# A nanobody against a DUF985 domain-containing protein

The nanobody covers a surface of loops, strands and helical segments on a DUF985 domain-containing protein from Chaetothyriales. Stretches near both ends of the target chain meet here, presenting nonpolar side chains, charged groups and exposed backbone.

Target sequence, possibly one domain of the protein: MAPSADSIIATLNLTAHPEGGYFRETFRDDSSSPQQSRPASTLIYYLLRSTQFSALHRLDATEVWHFYAGTAALEVVELPVDGDGRVGPKVTRLGMRLEEGERPQCVVGKGTWFGARLAREGGGGEGEGERWALVGCTVAPGFLFEKFEMGSRERLLAEWPGCEDVVRELTRDG

Starting nanobody: QVQLQESGGGLVQAGGSLRLSCAASGSKFRIYLMGWYRQAPGKQREFVAISVLGSTYYAGSVKGRFTISRDNAKNTVYLQMNSLEPEDTAVYYCNVKDPDGSYWGQGTQVTVSA

Co-folded model of the target and the binder:
Amino acid sequence: MAPSADSIIATLNLTAHPEGGYFRETFRDDSSSPQQSRPASTLIYYLLRSTQFSALHRLDATEVWHFYAGTAALEVVELPVDGDGRVGPKVTRLGMRLEEGERPQCVVGKGTWFGARLAREGGGGEGEGERWALVGCTVAPGFLFEKFEMGSRERLLAEWPGCEDVVRELTRDG
Amino acid sequence: QVQLQESGGGLVQAGGSLRLSCAASGSKFRIYLMGWYRQAPGKQREFVAISVLGSTYYAGSVKGRFTISRDNAKNTVYLQMNSLEPEDTAVYYCNVKDPDGSYWGQGTQVTVSA
């Protein structure tokens, strides 16, 4: 029997994240250069449950998502960084069903708008309620709220017309 | 451009309280992050507290003594500072973010006397 999302949140002491979901920072590498105040890397637990999504956001640093466990796979959705925004989104299925093309790692390059959602189909017939996924996220150089940007639906629709559906799904402006 | 109006600083004795406020105007978009940083003489500016849609975060040195709150209708953020210590003496800066950028107030002096 898989643990509930509530029990994971309690056990790992997770709190709500501005982008959606629940998180806790478990590591911040303060051994960076004396001339820089920014940590070399940071690491969090991140949990997403079926009623939530990770809203489109970006950082000035590379973020790697590592799948740990879940009753569902997670889709990492990136808005393309090249071209005129008419190309559709890049979707990576994060999970452990390797034969089905899932991979447990996803690298999001710095400056890329991205978000996440639980995979809609292929969730096994759990029948016991809420679906969830637990991942780790590393950021290098380390995460700073000063560098965190959340996406505006209006702005992202204007800049990425080829991604209308995911922009509407993964923003909270309206 | 987003304009910030800060208020609430001053001189207070140790153990006292102050409430800072910062009102933002002129944004064409939802302001998603509002917060406070501070800078003491001879030190780097440091994070104090932020409010981001539905969540708040605090520096360890102020947890339990400071409370950030936000009135989204007025685009105003507040910092309630209780149990002030001389080490809290600093210029406090309001910071806000919308999709167009990150904006900083001019700073408000808080001085805590022993």

Nothing here is measured: all structures and effects on binding are computational predictions. Residues are numbered sequentially along each chain, without an antibody numbering scheme.

Initially, nanobody Ile50, Val52 and Tyr57, all in the CDR2 loop, cover a patch formed by target Pro18, Phe23 and Phe145. Nanobody Tyr37 and Lys97 meet target Glu146, while nanobody Tyr32, Leu53 and Pro99 lie along the target loop carrying Met150 and Ser152. Each mutation is made in the best nanobody so far, called the incumbent, and judged against it.

## Phenylalanine in place of Leu53

Leu53, in CDR2, rests against target Met150. What phenylalanine does here is reduce predicted binding. The mutant has no reliable placement on the target, so contacts cannot explain the loss, though a rigid ring may be hard to accommodate.

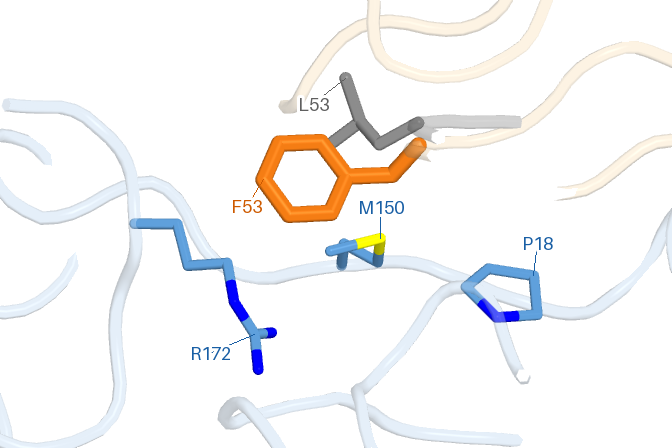
Phenylalanine (orange) in place of Leu53 (gray), overlaid on the incumbent's pose, with target Pro18, Met150 and Arg172 (blue). Each close-up shows one of several predicted models, with close polar atoms joined by dashes; the text follows the consensus of the predictions, so the two can differ.

## Glutamine in place of Lys97

Lys97, in CDR3, hydrogen-bonds to the backbone of target Phe145, Glu146 and Phe148. Predicted binding after the mutation is reduced. The mutant's position is uncertain, but a shorter, neutral amide probably cannot replace an ammonium group serving several carbonyls.

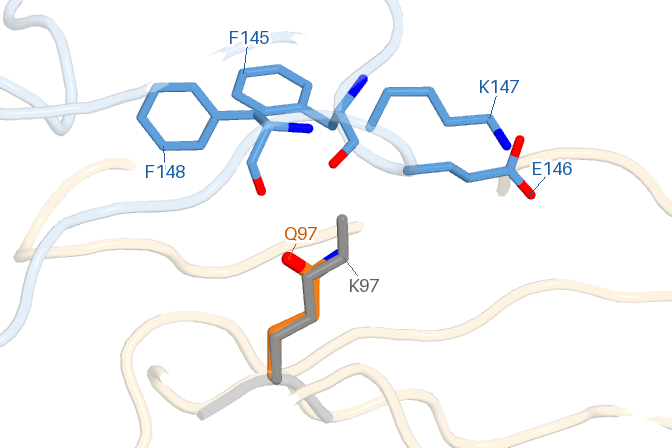
Glutamine in place of Lys97, overlaid on the incumbent's pose, with target Phe145, Glu146, Lys147 and Phe148.

## Glutamine in place of Leu33

Leu33, in CDR1, only grazes target Phe145. Modeling suggests that glutamine loosens binding. No dependable arrangement emerges, and so faint an original contact explains little; leucine may help support the nanobody's own loops.

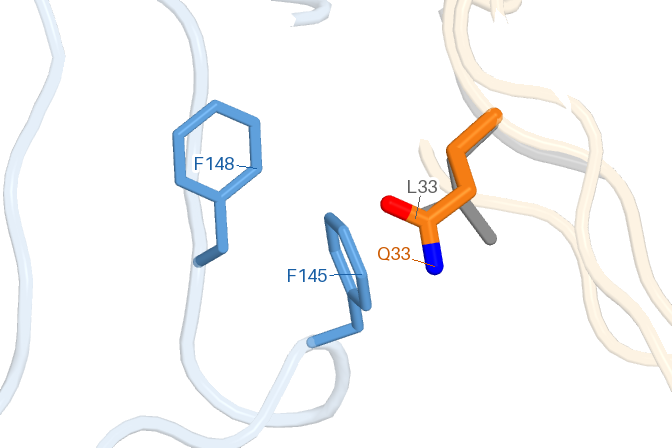
Glutamine in place of Leu33, overlaid on the incumbent's pose, with target Phe145 and Phe148.

## Tyrosine in place of Pro99

Pro99, in CDR3, touches target Ser152. Tyrosine greatly improves predicted binding, and this mutant becomes the incumbent. The new side chain spreads across target Met150, Gly151, Ser152 and Asp173, probably gaining by covering surface beyond proline's reach.

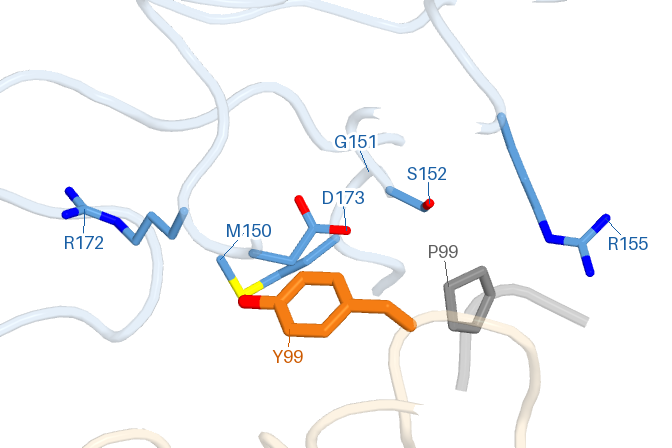
Tyrosine in place of Pro99, with target Met150, Gly151, Ser152 and Asp173.

## Aspartate in place of Tyr32

Tyr32, in CDR1, lies against target Phe148 and Met150 and hydrogen-bonds to the latter's backbone. What aspartate does is cut predicted binding sharply. The complex cannot be modeled with confidence, but a short, charged group seems a poor match for these nonpolar partners.

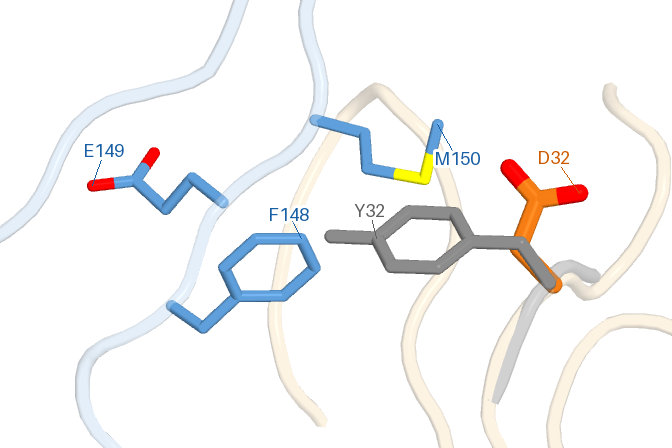
Aspartate in place of Tyr32, overlaid on the incumbent's pose, with target Phe148, Glu149 and Met150.

## Alanine in place of Val52

Val52, in CDR2, sits against target Pro18. Predicted binding after the mutation is improved, and alanine joins Tyr99 in the incumbent. Alanine still meets the proline, although nanobody Leu53 loses contact with it and nanobody Lys97 gives up its bond to target Phe145. These losses do not explain a gain; perhaps a methyl group fits with less strain.

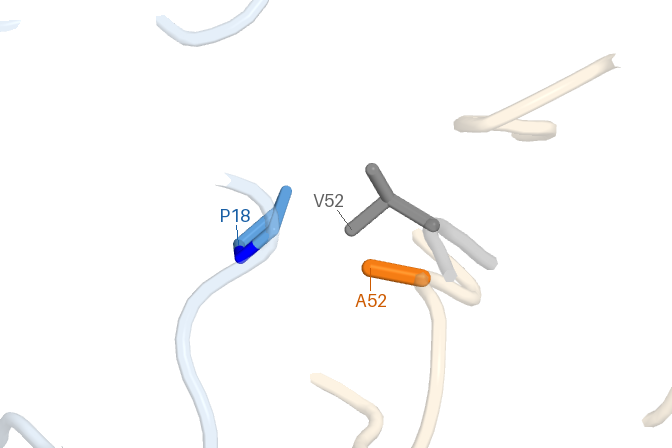
Alanine in place of Val52, with target Pro18.

## Valine in place of Tyr32

Tyr32 still touches target Phe148 and Met150 and bonds to the Met150 backbone. The modeled complex suggests that valine loosens binding severely. The nanobody shifts, bringing its Val32 and Leu33 onto target Pro18 and its Tyr99 onto target Arg172. Nonpolar character alone apparently cannot replace tyrosine's reach and hydrogen bond.

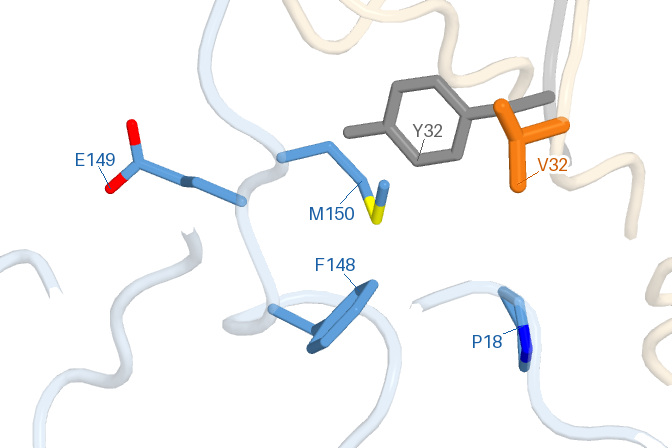
Valine in place of Tyr32, with target Pro18, Phe148, Glu149 and Met150.

## Histidine in place of Tyr99

Tyr99 covers target Met150, Gly151, Ser152 and Asp173. Histidine weakens predicted binding. It keeps the first three partners, trades Asp173 for Gly174, and hydrogen-bonds to the target backbone at Met150, Gly151 and Gly174. Meanwhile, the backbone of nanobody Asp100 loses its bond to target Arg155. The added hydrogen bonds, which must compete with water, may not repay that loss and the smaller ring.

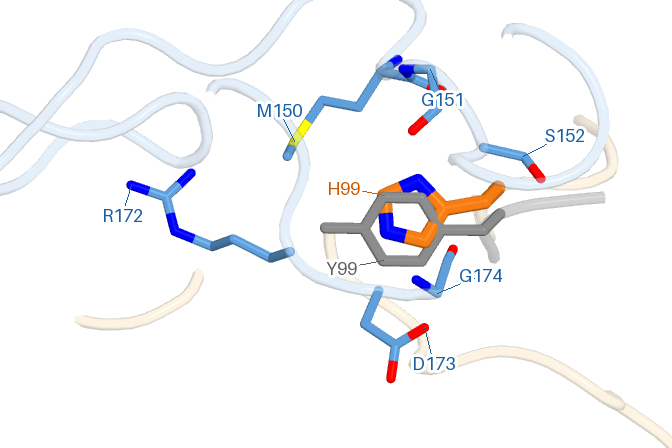
Histidine in place of Tyr99, with target Met150, Gly151, Ser152, Asp173 and Gly174.

## Proline in place of Ala52

Ala52 contacts target Pro18. What the mutation does is lower predicted binding. That contact persists and nanobody Leu33 gains target Phe145, but nanobody Tyr57 leaves Phe145 and picks up target Thr15. Proline's constrained ring may change how CDR2 sits.

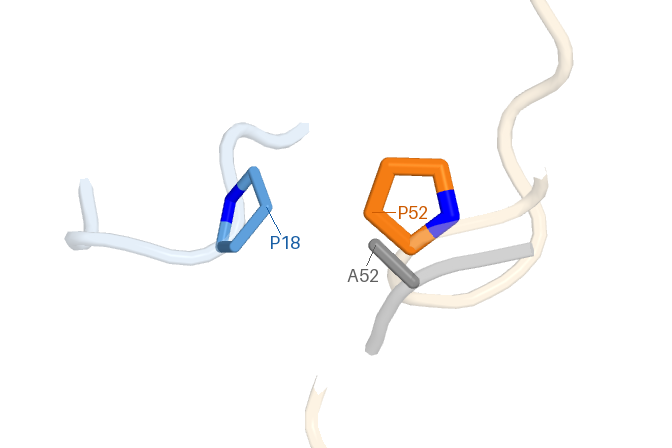
Proline in place of Ala52, with target Pro18.

## Arginine in place of Ser55

Ser55, in CDR2, nestles against target Ala16 and hydrogen-bonds to its backbone. Predicted binding after the mutation is greatly reduced. Arginine touches the alanine without the bond; nanobody Leu53 regains target Pro18, and framework Gln44 parts from target Ser37. A short hydroxyl side chain seems better suited to approaching this strand.

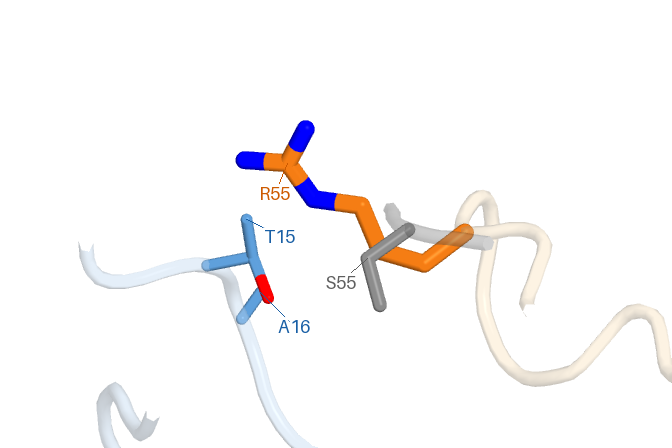
Arginine in place of Ser55, with target Thr15 and Ala16.

## Threonine in place of Asp100

Asp100, in CDR3, holds target Arg155 through a salt bridge and a hydrogen bond from its own backbone. The modeled complex suggests that threonine loosens binding. It merely brushes the arginine, and the lost pairing probably outweighs a new contact between nanobody Leu33 and target Phe145.

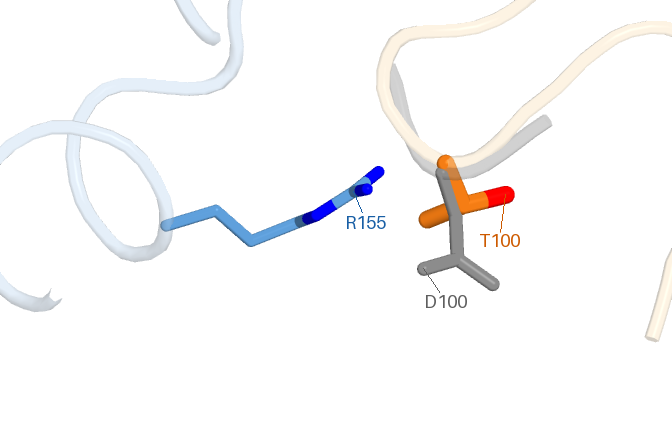
Threonine in place of Asp100, with target Arg155.

## Leucine in place of Tyr99

Tyr99 spans target Met150 through Ser152 and reaches Asp173. Leucine weakens predicted binding. It retains only target Met150 and Ser152, and nanobody Asp100 loses both links to target Arg155, although nanobody Leu33 gains target Phe145. A broad ring may both cover the target loop and position its own neighbor.

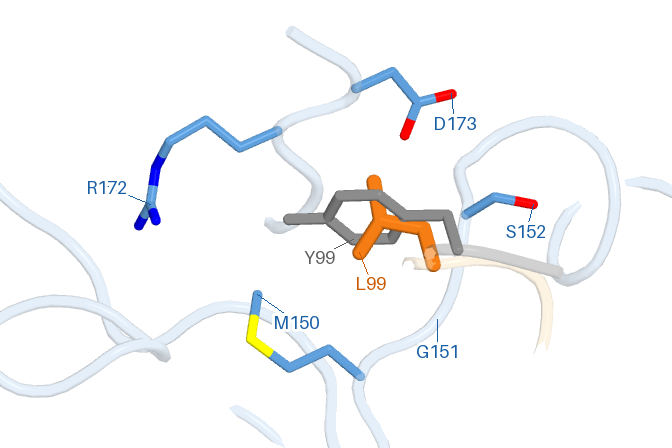
Leucine in place of Tyr99, with target Met150, Gly151, Ser152 and Asp173.

## Glycine in place of Tyr99

Tyr99 lies over target Met150, Gly151, Ser152 and Asp173. What glycine does is reduce predicted binding steeply. Its backbone bonds to target Arg155, but the ring's contacts vanish, as does the salt bridge from nanobody Asp100. Lost coverage and a more flexible CDR3 probably both contribute.

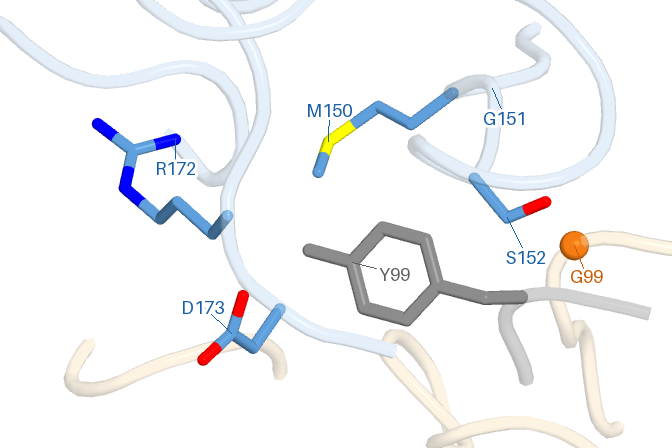
Glycine in place of Tyr99, with target Met150, Gly151, Ser152 and Asp173.

## Serine in place of Tyr32

Tyr32 combines contact with target Phe148 and Met150 with a bond to the Met150 backbone. Predicted binding after the mutation is much reduced. No trustworthy pose is available, but serine's hydroxyl presumably sits too close to its own backbone to stand in for tyrosine's.

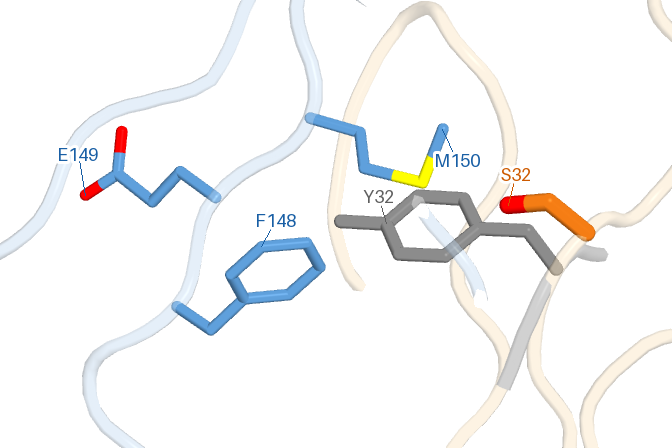
Serine in place of Tyr32, overlaid on the incumbent's pose, with target Phe148, Glu149 and Met150.

## Glutamate in place of Leu53

Leu53 now only skims target Ala16. The modeled complex suggests that glutamate tightens binding, and this mutant becomes the incumbent. Glutamate finds no lasting partner on the target, while nanobody Leu33 gains target Pro18 and nanobody Tyr32 loses target Phe148. The contacts leave the improvement unexplained; a charged group may suit a position that appears to face solvent.

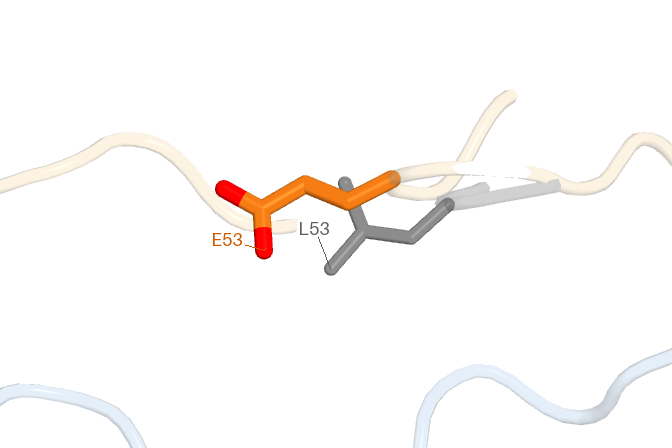
Glutamate in place of Leu53, with no target residue near enough to draw.

## Isoleucine in place of Ala52

Ala52 remains against target Pro18. Isoleucine weakens predicted binding. It reaches both Pro18 and Phe145 on the target, nanobody Tyr32 regains target Phe148, and nanobody Gln44 bonds to target Ser37. However, nanobody Leu33, Phe47 and Ser55 lose their packing against target Pro18, Phe145 and Ala16, respectively. The extra bulk seems to displace its neighbors.

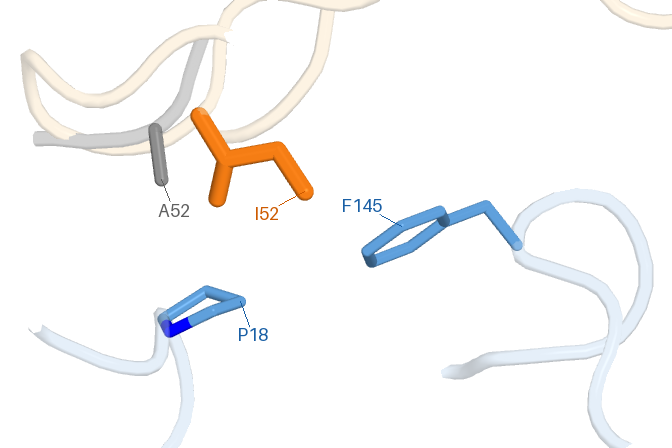
Isoleucine in place of Ala52, with target Pro18 and Phe145.

## Phenylalanine in place of Tyr32

Tyr32 leans on target Met150 and hydrogen-bonds to its backbone. What phenylalanine does is reduce predicted binding. Its ring contacts target Phe148 and Met150 but makes no hydrogen bond, suggesting that tyrosine's hydroxyl contributes in its own right.

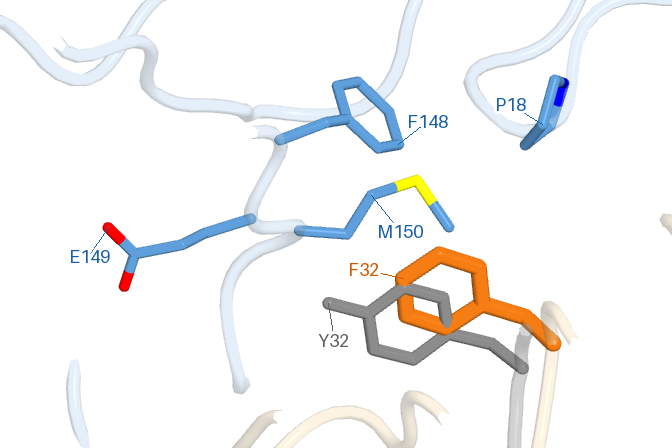
Phenylalanine in place of Tyr32, with target Pro18, Phe148, Glu149 and Met150.

## What the target asks of a binder

The best design carries alanine in place of Val52, glutamate in place of Leu53 and tyrosine in place of Pro99. Its interface is confidently modeled, and its predicted binding is far better than the starting nanobody's.

Final sequence: QVQLQESGGGLVQAGGSLRLSCAASGSKFRIYLMGWYRQAPGKQREFVAISAEGSTYYAGSVKGRFTISRDNAKNTVYLQMNSLEPEDTAVYYCNVKDYDGSYWGQGTQVTVSA

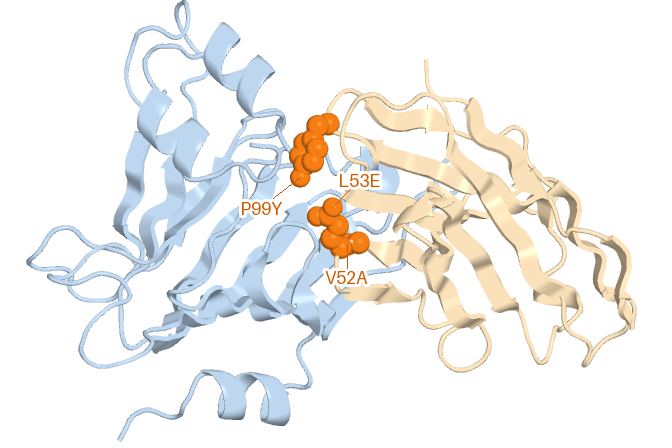
The whole final complex, with the target pale blue, the nanobody pale orange and the side chains that differ from the start as orange spheres.

The predictions favor two nanobody tyrosines on the target's Met150 loop: Tyr32 for its ring and hydrogen bond, and Tyr99 for broad coverage. They also favor three polar anchors: Lys97 at the backbone of target Glu146 and Phe148, Asp100 opposite target Arg155, and a small Ser55 at the backbone of target Ala16. Nanobody Phe47, Ile50 and Tyr57 surround target Phe145, and nanobody Tyr37 and Trp104 meet target Glu146, though no mutant tests these positions.

Beside target Pro18, the models prefer a small alanine at nanobody position 52 and leucine over glutamine at 33. At 53 they favor glutamate over leucine or phenylalanine, despite its lack of a steady partner. They disfavor added bulk at 52 or 55, loss of charge at 97 or 100, and smaller substitutes for Tyr32 or Tyr99, even when these bring new contacts.